The binder covered a surface made largely of strands on a SPOR domain-containing protein from an unclassified Massilia. One binder strand ran between two target strands, pairing with both through its backbone, while a binder helix rested on the neighboring side chains. All structures here were modeled, and every binding outcome was a prediction drawn from them, not a measurement.

Target sequence: MPPATRRFETRLAPLDLGTRQTRLTVPFQEVTSYMVYLPSQGSKEAADRRVAQLQEQGVTSFFVVQGDSPMKWAISLGVFKSDAAAHAEVANLAKKGVQGVRILPRGPQTQRFAYRFRGIDTGIRASIVEAGRNMPAAVLHICK

Starting binder: GKKDFVIEFMPKNFKKLKKSKEGRKLFKRYQEIFSKFAEDPDNKELERQYKEINRKISKYLSQ

Here is the predicted structure of the unmutated complex.
């Protein structure tokens, strides 16, 4: 359970909201890496031509995507742990004349939690909002 | 009076959405979808829309 979720629930416990508070599971992609790539070239022949061009441009580290997917014949130019590192590689590739490069955020599908509140007086709402403030690595968002 | 509402904790980089017109448009759409999804979480179409808007936001923030 994410640290912000645990802290929030701990801070809410004294309010004893019972069924007025429920936890929802929402889908979330946890971004753990960034792939720098050229979009699908459309065919093996086109991918082979692009690979030859990359080699002439001084690019020696790449991987042609295989398999049955919309990404078939895309060309991976590297996988990076941070957005900044991926952008630095895009700039490096541009210096070599490589155009059309994109960045794809990657990572596992996970789940996060949201909290539904029903029948809450204005004063208690203020307490709930305050319980959610000042969280590590996350920003409080309230929806009506 | 009494209120109904939903709280979530968003990734900090979602704050960047407020810095541009396109980002604010994406964030407004996110809020609309999330509000509906949070009230009807078993709705498969709303779940699909929620996943899609999150994917669009992730792409926007990575460019």
């Amino acid at each position: 359970m994410p640290p912000a979720t645990r802290r929030f629930e701990t801070r809410l416990a004294p309010l004893d909201l019972g069924t007025r508070q429920t936890r929802l599971t929402v889908p979330f992609q946890e971004v753990t890496s960034y792939m720098v790539y050229l979009p699908s070239q459309g065919s093996k022949e086109a991918a082979d031509r692009r690979v030859a061009q990359l080699q002439e441009q001084g690019v020696t580290s790449f991987f042609v995507v295989q398999g049955d997917s919309p990404m078939k014949w895309a060309i991976s130019l590297g996988v990076f742990k941070s957005d900044a590192a991926a952008h630095a590689e895009v700039a490096n590739l541009a210096k070599k004349g490589v155009q059309g490069v994109r960045i794809l955020p990657r990572g596992p599908q996970t789940q996060r939690f949201a909290y539904r509140f029903r029948g809450i007086d204005t004063g208690i709402r203020a307490s709930i909002v305050e319980a959610g403030r000042n969280m590590p690595a996350a920003v409080l968002h309230i929806c009506k | 009076g009494k209120k109904d509402f939903v709280i979530e904790f968003m990734p900090k980089n979602f704050k960047k959405l407020k810095k541009s017109k396109e980002g604010r448009k994406l964030f407004k759409r996110y809020q609309e979808i999330f509000s509906k999804f949070a009230e009807d979480p078993d709705n498969k179409e709303l779940e699909r829309q929620y996943k899609e808007i999150n994917r669009k936001i992730s792409k926007y923030l990575s460019q």

The starting binder served as the first lead. Following M10L/F37P, the target was predicted to be bound less well. Binder M10 had paired with target V139 and leaned on H141, and binder F37 had covered target V26 and P27; both replacements only grazed the target. Proline also tends to disrupt helices, but either mutation could have caused the loss.

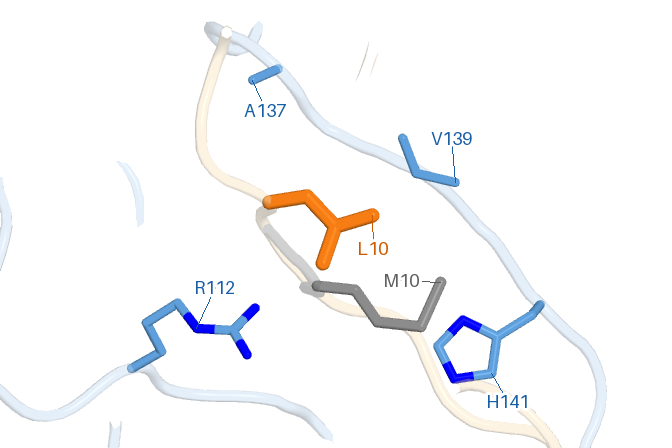
M10L near target R112, A137, V139 and H141, with the old side chain in gray, the new one in orange and target residues in blue. Each close-up shows one of several predicted models, with close polar atoms joined by dashes; the text counts only contacts that most of the models share.

With F9I/P41L, the binder was expected to bind more avidly, and this variant became the current lead. In the binder's strand, isoleucine gave up phenylalanine's contacts with target A4, F8, M135 and A138, but kept Y115 and L140, reached T5 and paired with the backbone of F113. In a binder loop, L41 settled against target L24, a nonpolar contact that proline had not made.

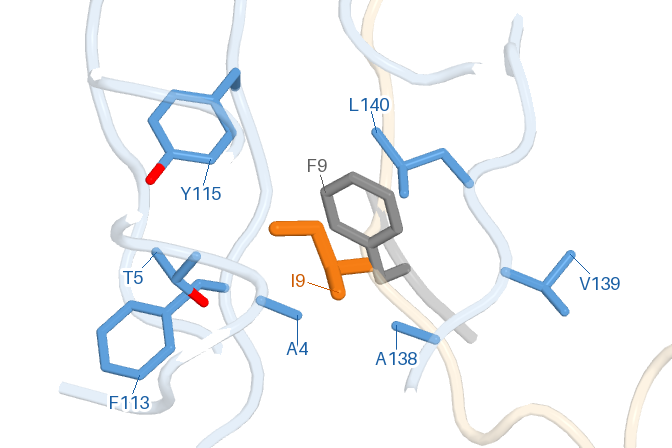
F9I among target A4, T5, F113, Y115, A138, V139 and L140.

The E39Q/N54M variant appeared, in the predictions, to bind less strongly than the current lead. Binder E39, on the second helix, had formed salt bridges with target R116 and R118, which neutral glutamine could not sustain. On the third helix, M54 still touched target F28 but lacked asparagine's hydrogen bond to R112. Both mutations removed polar partners of target arginines, a plausible shared cost.

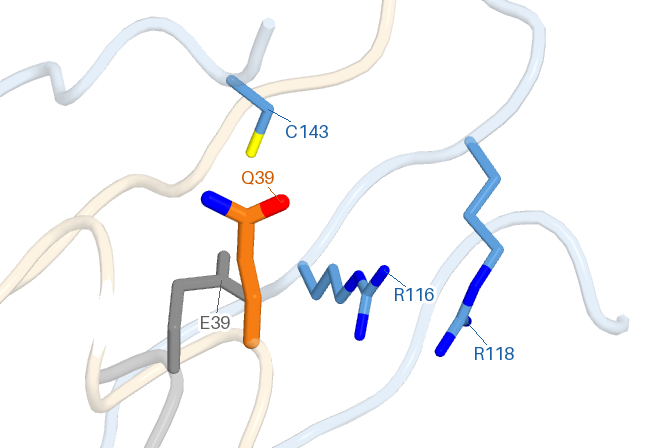
E39Q beside target R116, R118 and C143.

Following the reversion I9F, predicted binding was about as good as the current lead's, so isoleucine stayed. The ring regained target F8, M135 and A138 and let go of T5 and L140. This site apparently accepted either hydrophobic shape, which pointed to P41L as the likelier source of the earlier gain.

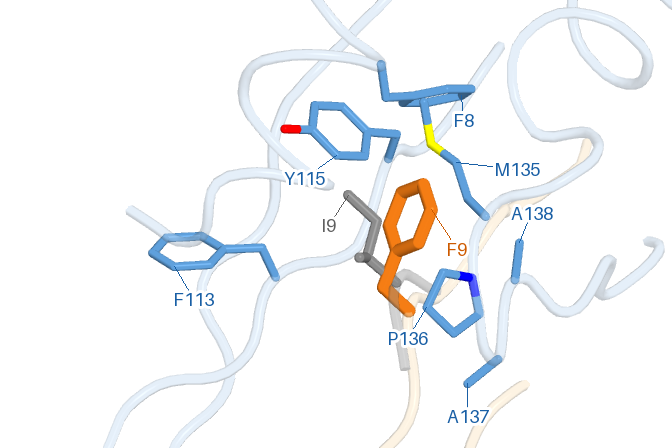
I9F with target F8, F113, Y115 and M135 through A138.

With V6Y, the modeled binder held the target more avidly, and the mutation was carried forward. Valine, in the binder's strand, had touched target R116 and paired with C143. Tyrosine spread across L24, R116, H141 and C143 and hydrogen-bonded to R116, while the pose shifted and its backbone pairing moved to H141. A polar-tipped ring probably suited this partly greasy, partly charged patch.

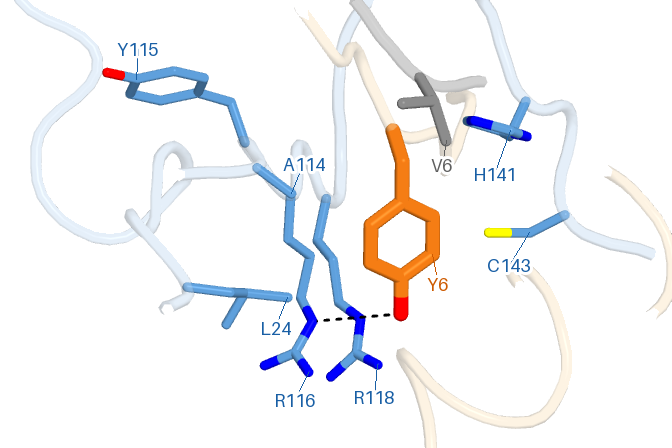
V6Y among target L24, A114, Y115, R116, R118, H141 and C143.

The K51R variant was computed to bind about as strongly as the current lead and was set aside. On the binder's third helix, arginine kept lysine's contact with target P27 and added a hydrogen bond to Q109. Such a bond may do little more than replace one with water.

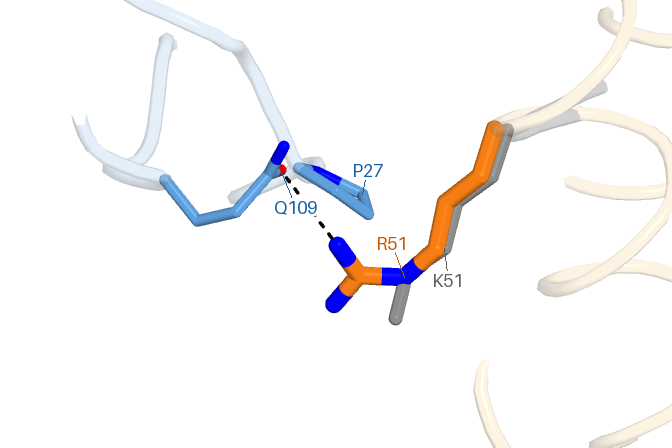
K51R beside target P27 and Q109.

Following K2R/P11L, predicted binding was far worse. In the binder's opening loop, arginine touched target G119 and I120 just as lysine had. Binder P11, at the end of the strand, had rested on target F28, whereas leucine found no stable partner. Losing proline's rigidity might also have loosened the turn into the first helix.

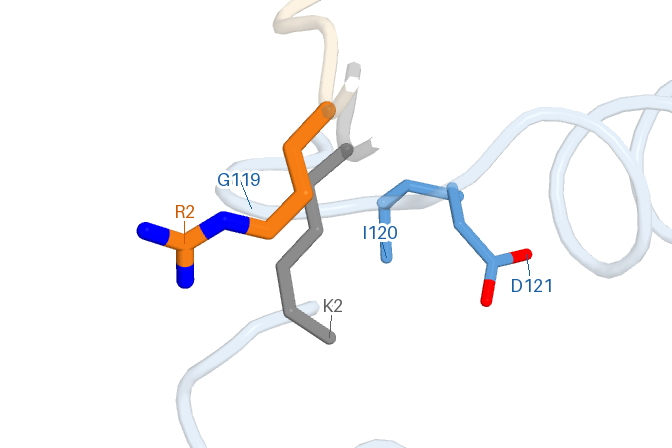
K2R near target G119, I120 and D121.

With F5Y/A38E, the binder was expected to bind far less avidly. No reliable pose emerged, so the new contacts were unknown. Binder F5 had nestled among target F117, I120, R125, I128, L140 and I142, a mostly nonpolar pocket where a hydroxyl could be costly to bury. Binder A38 had offered its backbone to target R116, and glutamate might have crowded that approach.

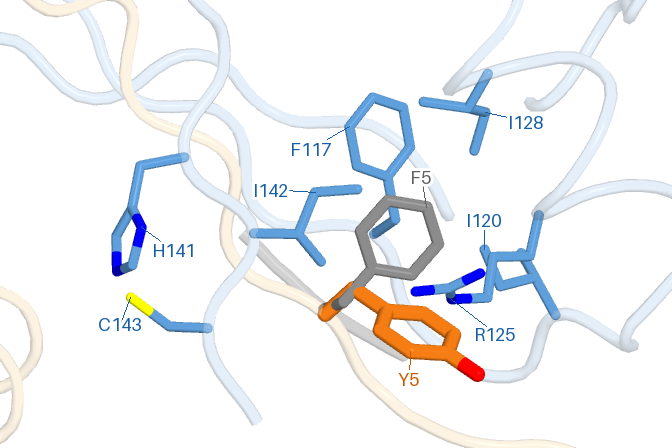
F5Y with target F117, I120, R125, I128, H141, I142 and C143.

The F34S/S62T variant was predicted to bind far less strongly than the current lead. Binder F34, on the second helix, had covered target A114 and H141, and the small serine made no lasting contact. Near the binder's end, T62 traded target H87, I103 and P105 for Y34 and S82. The missing ring was a plausible cause, though this trial could not separate the two mutations.

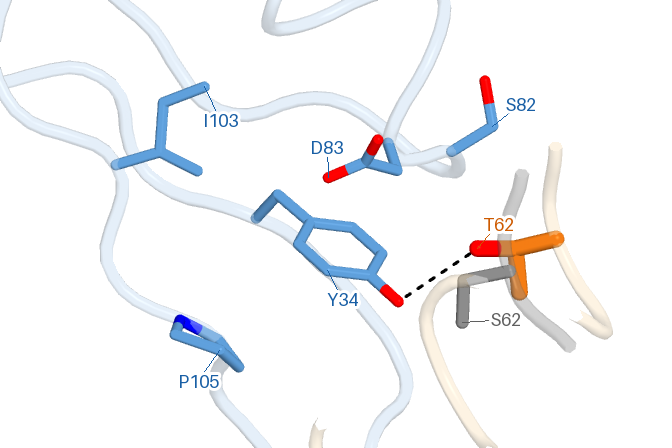
S62T near target Y34, S82, D83, I103 and P105.

Following G1K/Y6Q, the target was expected to be bound less well. The binder's first residue only brushed target I120 through T122, before and after. Binder Q6 still hydrogen-bonded to target R116 and touched A114 and C143, but lost L24 and H141 as the pose shifted. This suggested that the hydrogen bond was no substitute for tyrosine's ring.

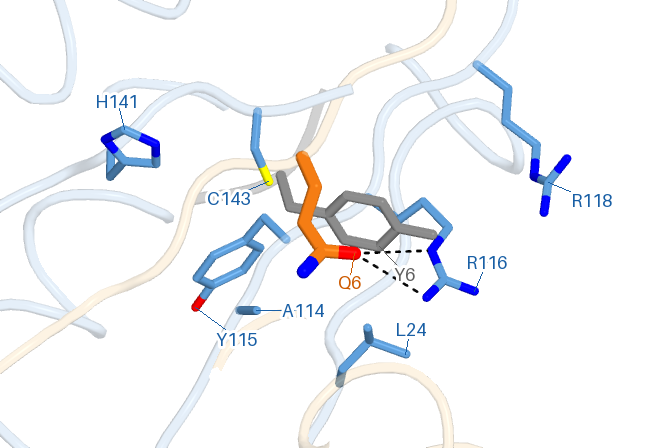
Y6Q among target L24, A114, Y115, R116, R118, H141 and C143.

With Y6W/Q31Y, computed binding was far weaker. Binder W6 touched target L24, A114, Y115, R116 and C143, but lost the hydrogen bond to R116. On the second helix, Y31 lay against target H141 and C143, giving up glutamine's bond to the L140 backbone. The pose shifted, perhaps because two bulkier residues now competed for space around target C143.

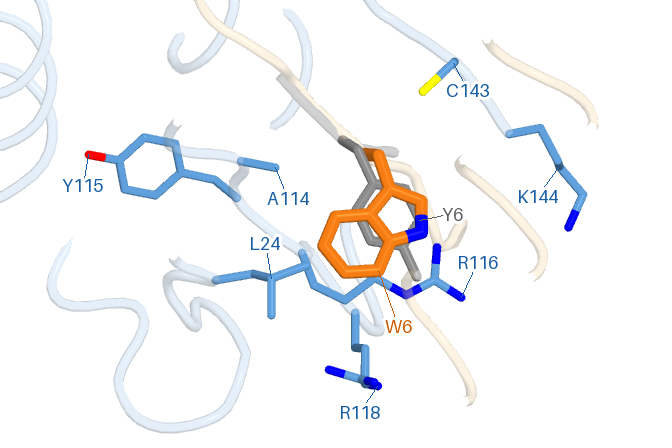
Y6W among target L24, A114, Y115, R116, R118, C143 and K144.

The F34R variant seemed, by prediction, to bind far less strongly than the current lead. Arginine hydrogen-bonded to target H141 and reached C143, but left A114, and the pose moved. This single mutation, read alongside the serine variant, suggested that binder position 34 needed a large nonpolar side chain. A positive charge near target R116 may have added to the cost.

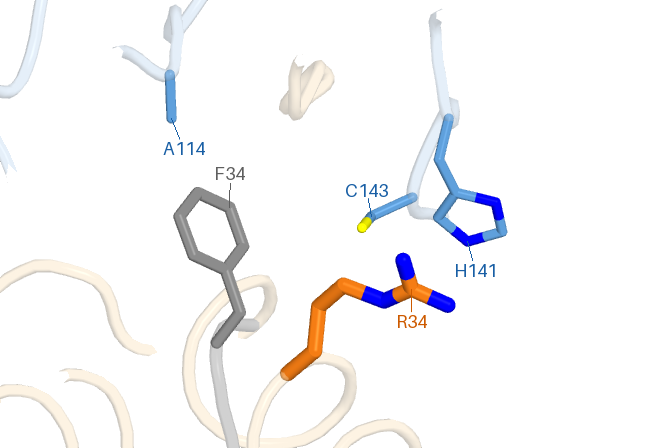
F34R beside target A114, H141 and C143.

Following K3W/I7M, predicted binding matched the current lead's, and neither mutation was kept. In the binder's strand, W3 preserved the backbone pairing with target G119 and I120, and added a hydrogen bond to T122 and contact with R125. Binder M7 filled the same site as isoleucine, against target F8, F117, I128 and L140. Both positions looked tolerant, unless opposing effects had canceled.

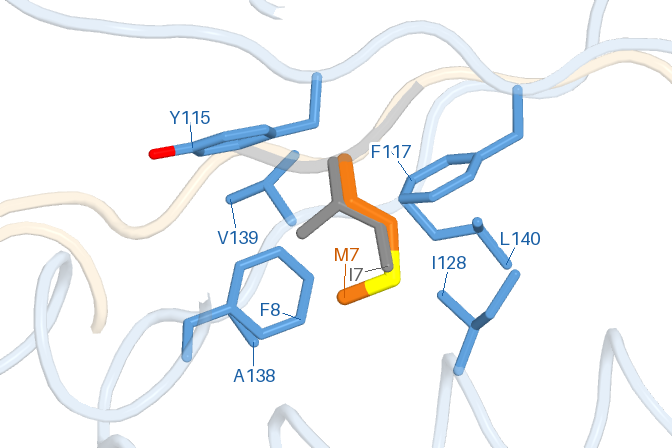
I7M among target F8, Y115, F117, I128, A138, V139 and L140.

With F27L/K51R, the binder was expected to bind more avidly, and both mutations entered the current lead. Binder F27, on the second helix, had touched target V139, while leucine merely skimmed H141. Binder R51 again lay on target P27 and bonded to Q109. Since K51R alone had changed little, F27L probably mattered, alone or in combination. Its own contacts did not explain the gain, though the binder's strand rearranged, with Y6 now pairing with target C143 and E8 with H141.

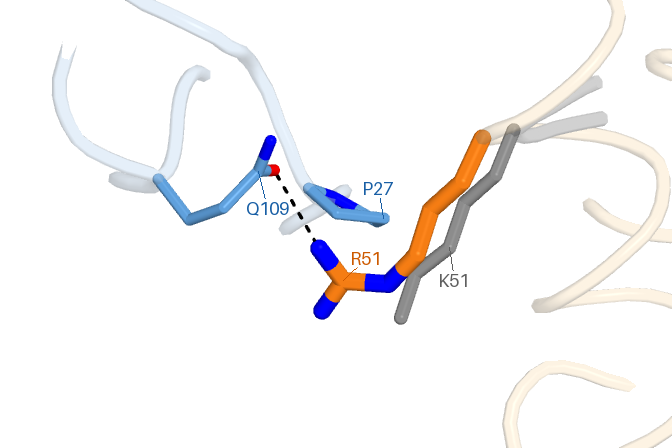
K51R beside target P27 and Q109.

The K12P variant was modeled as binding less strongly than the current lead. Binder K12, in the first helix, had made a backbone hydrogen bond with target A137 and touched V139. Proline touched A137 and A138 but lost that bond, as might be expected of a residue with no amide hydrogen to donate.

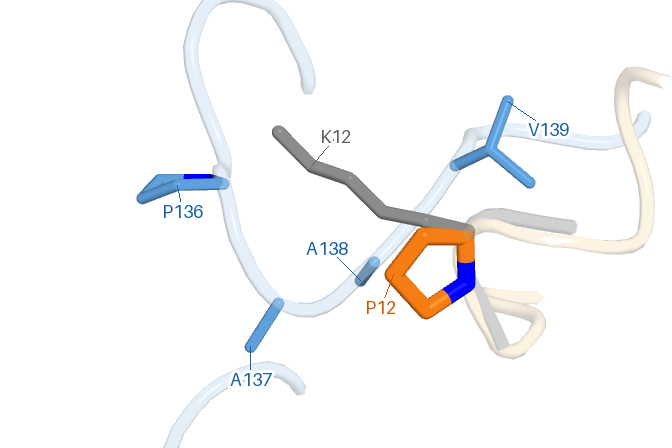
K12P near target P136 through V139, with the old binder laid onto the new pose.

Following K2R, the target was predicted to be bound about as well as by the current lead, which stayed in place. Arginine kept the contact with target G119 but dropped lysine's salt bridge to D121, evidently at little cost. That made P11L the likelier cause of the steep fall with K2R/P11L, although the two trials began from different leads.

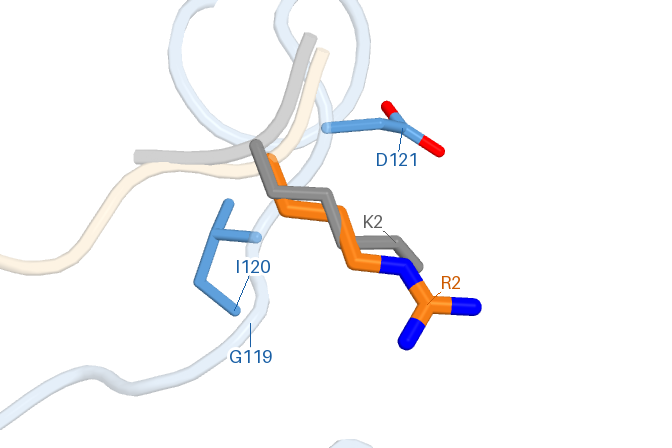
K2R near target G119, I120 and D121.

The best design overall carried V6Y/F9I/F27L/P41L/K51R. It was predicted to bind far better than the starting binder, with a confidently modeled interface.

Final binder: GKKDFYIEIMPKNFKKLKKSKEGRKLLKRYQEIFSKFAEDLDNKELERQYREINRKISKYLSQ

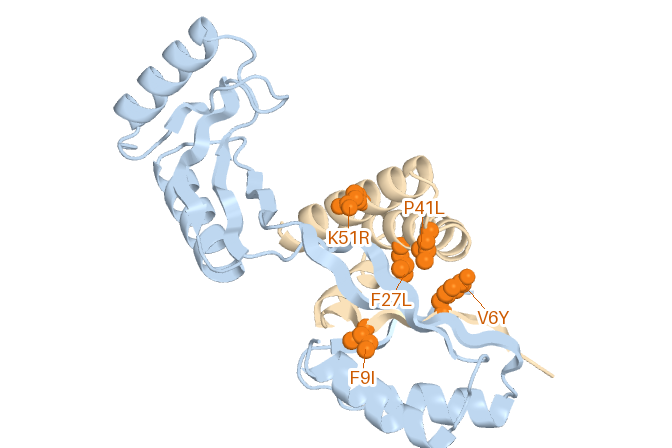
The final complex, with the target in pale blue, the binder in pale orange and side chains that differ from the start as orange spheres.

The predictions favored a binder strand paired along target Y115 to I120 on one side and V139 to C143 on the other, with binder position 12 free to bond to target A137. Along that strand, they favored phenylalanine at 5, isoleucine or methionine at 7 and isoleucine or phenylalanine at 9 for the target's nonpolar groove, and tyrosine at 6 over target L24, R116 and C143. Beyond it, they favored phenylalanine at binder position 34 against target A114, leucine at 41 against target L24, and leucine at 27 together with arginine at 51.

Evidence from paired mutations also supported keeping binder M10, P11, Q31, F37, A38 and N54, along with the acidic E39 facing target R118. The changes to avoid were polar or charged side chains at binder position 34, proline at 12 and, less certainly, a hydroxyl at 5, proline at 37 or added bulk at both 6 and 31. Extra hydrogen bonds at the rim brought little predicted benefit on their own.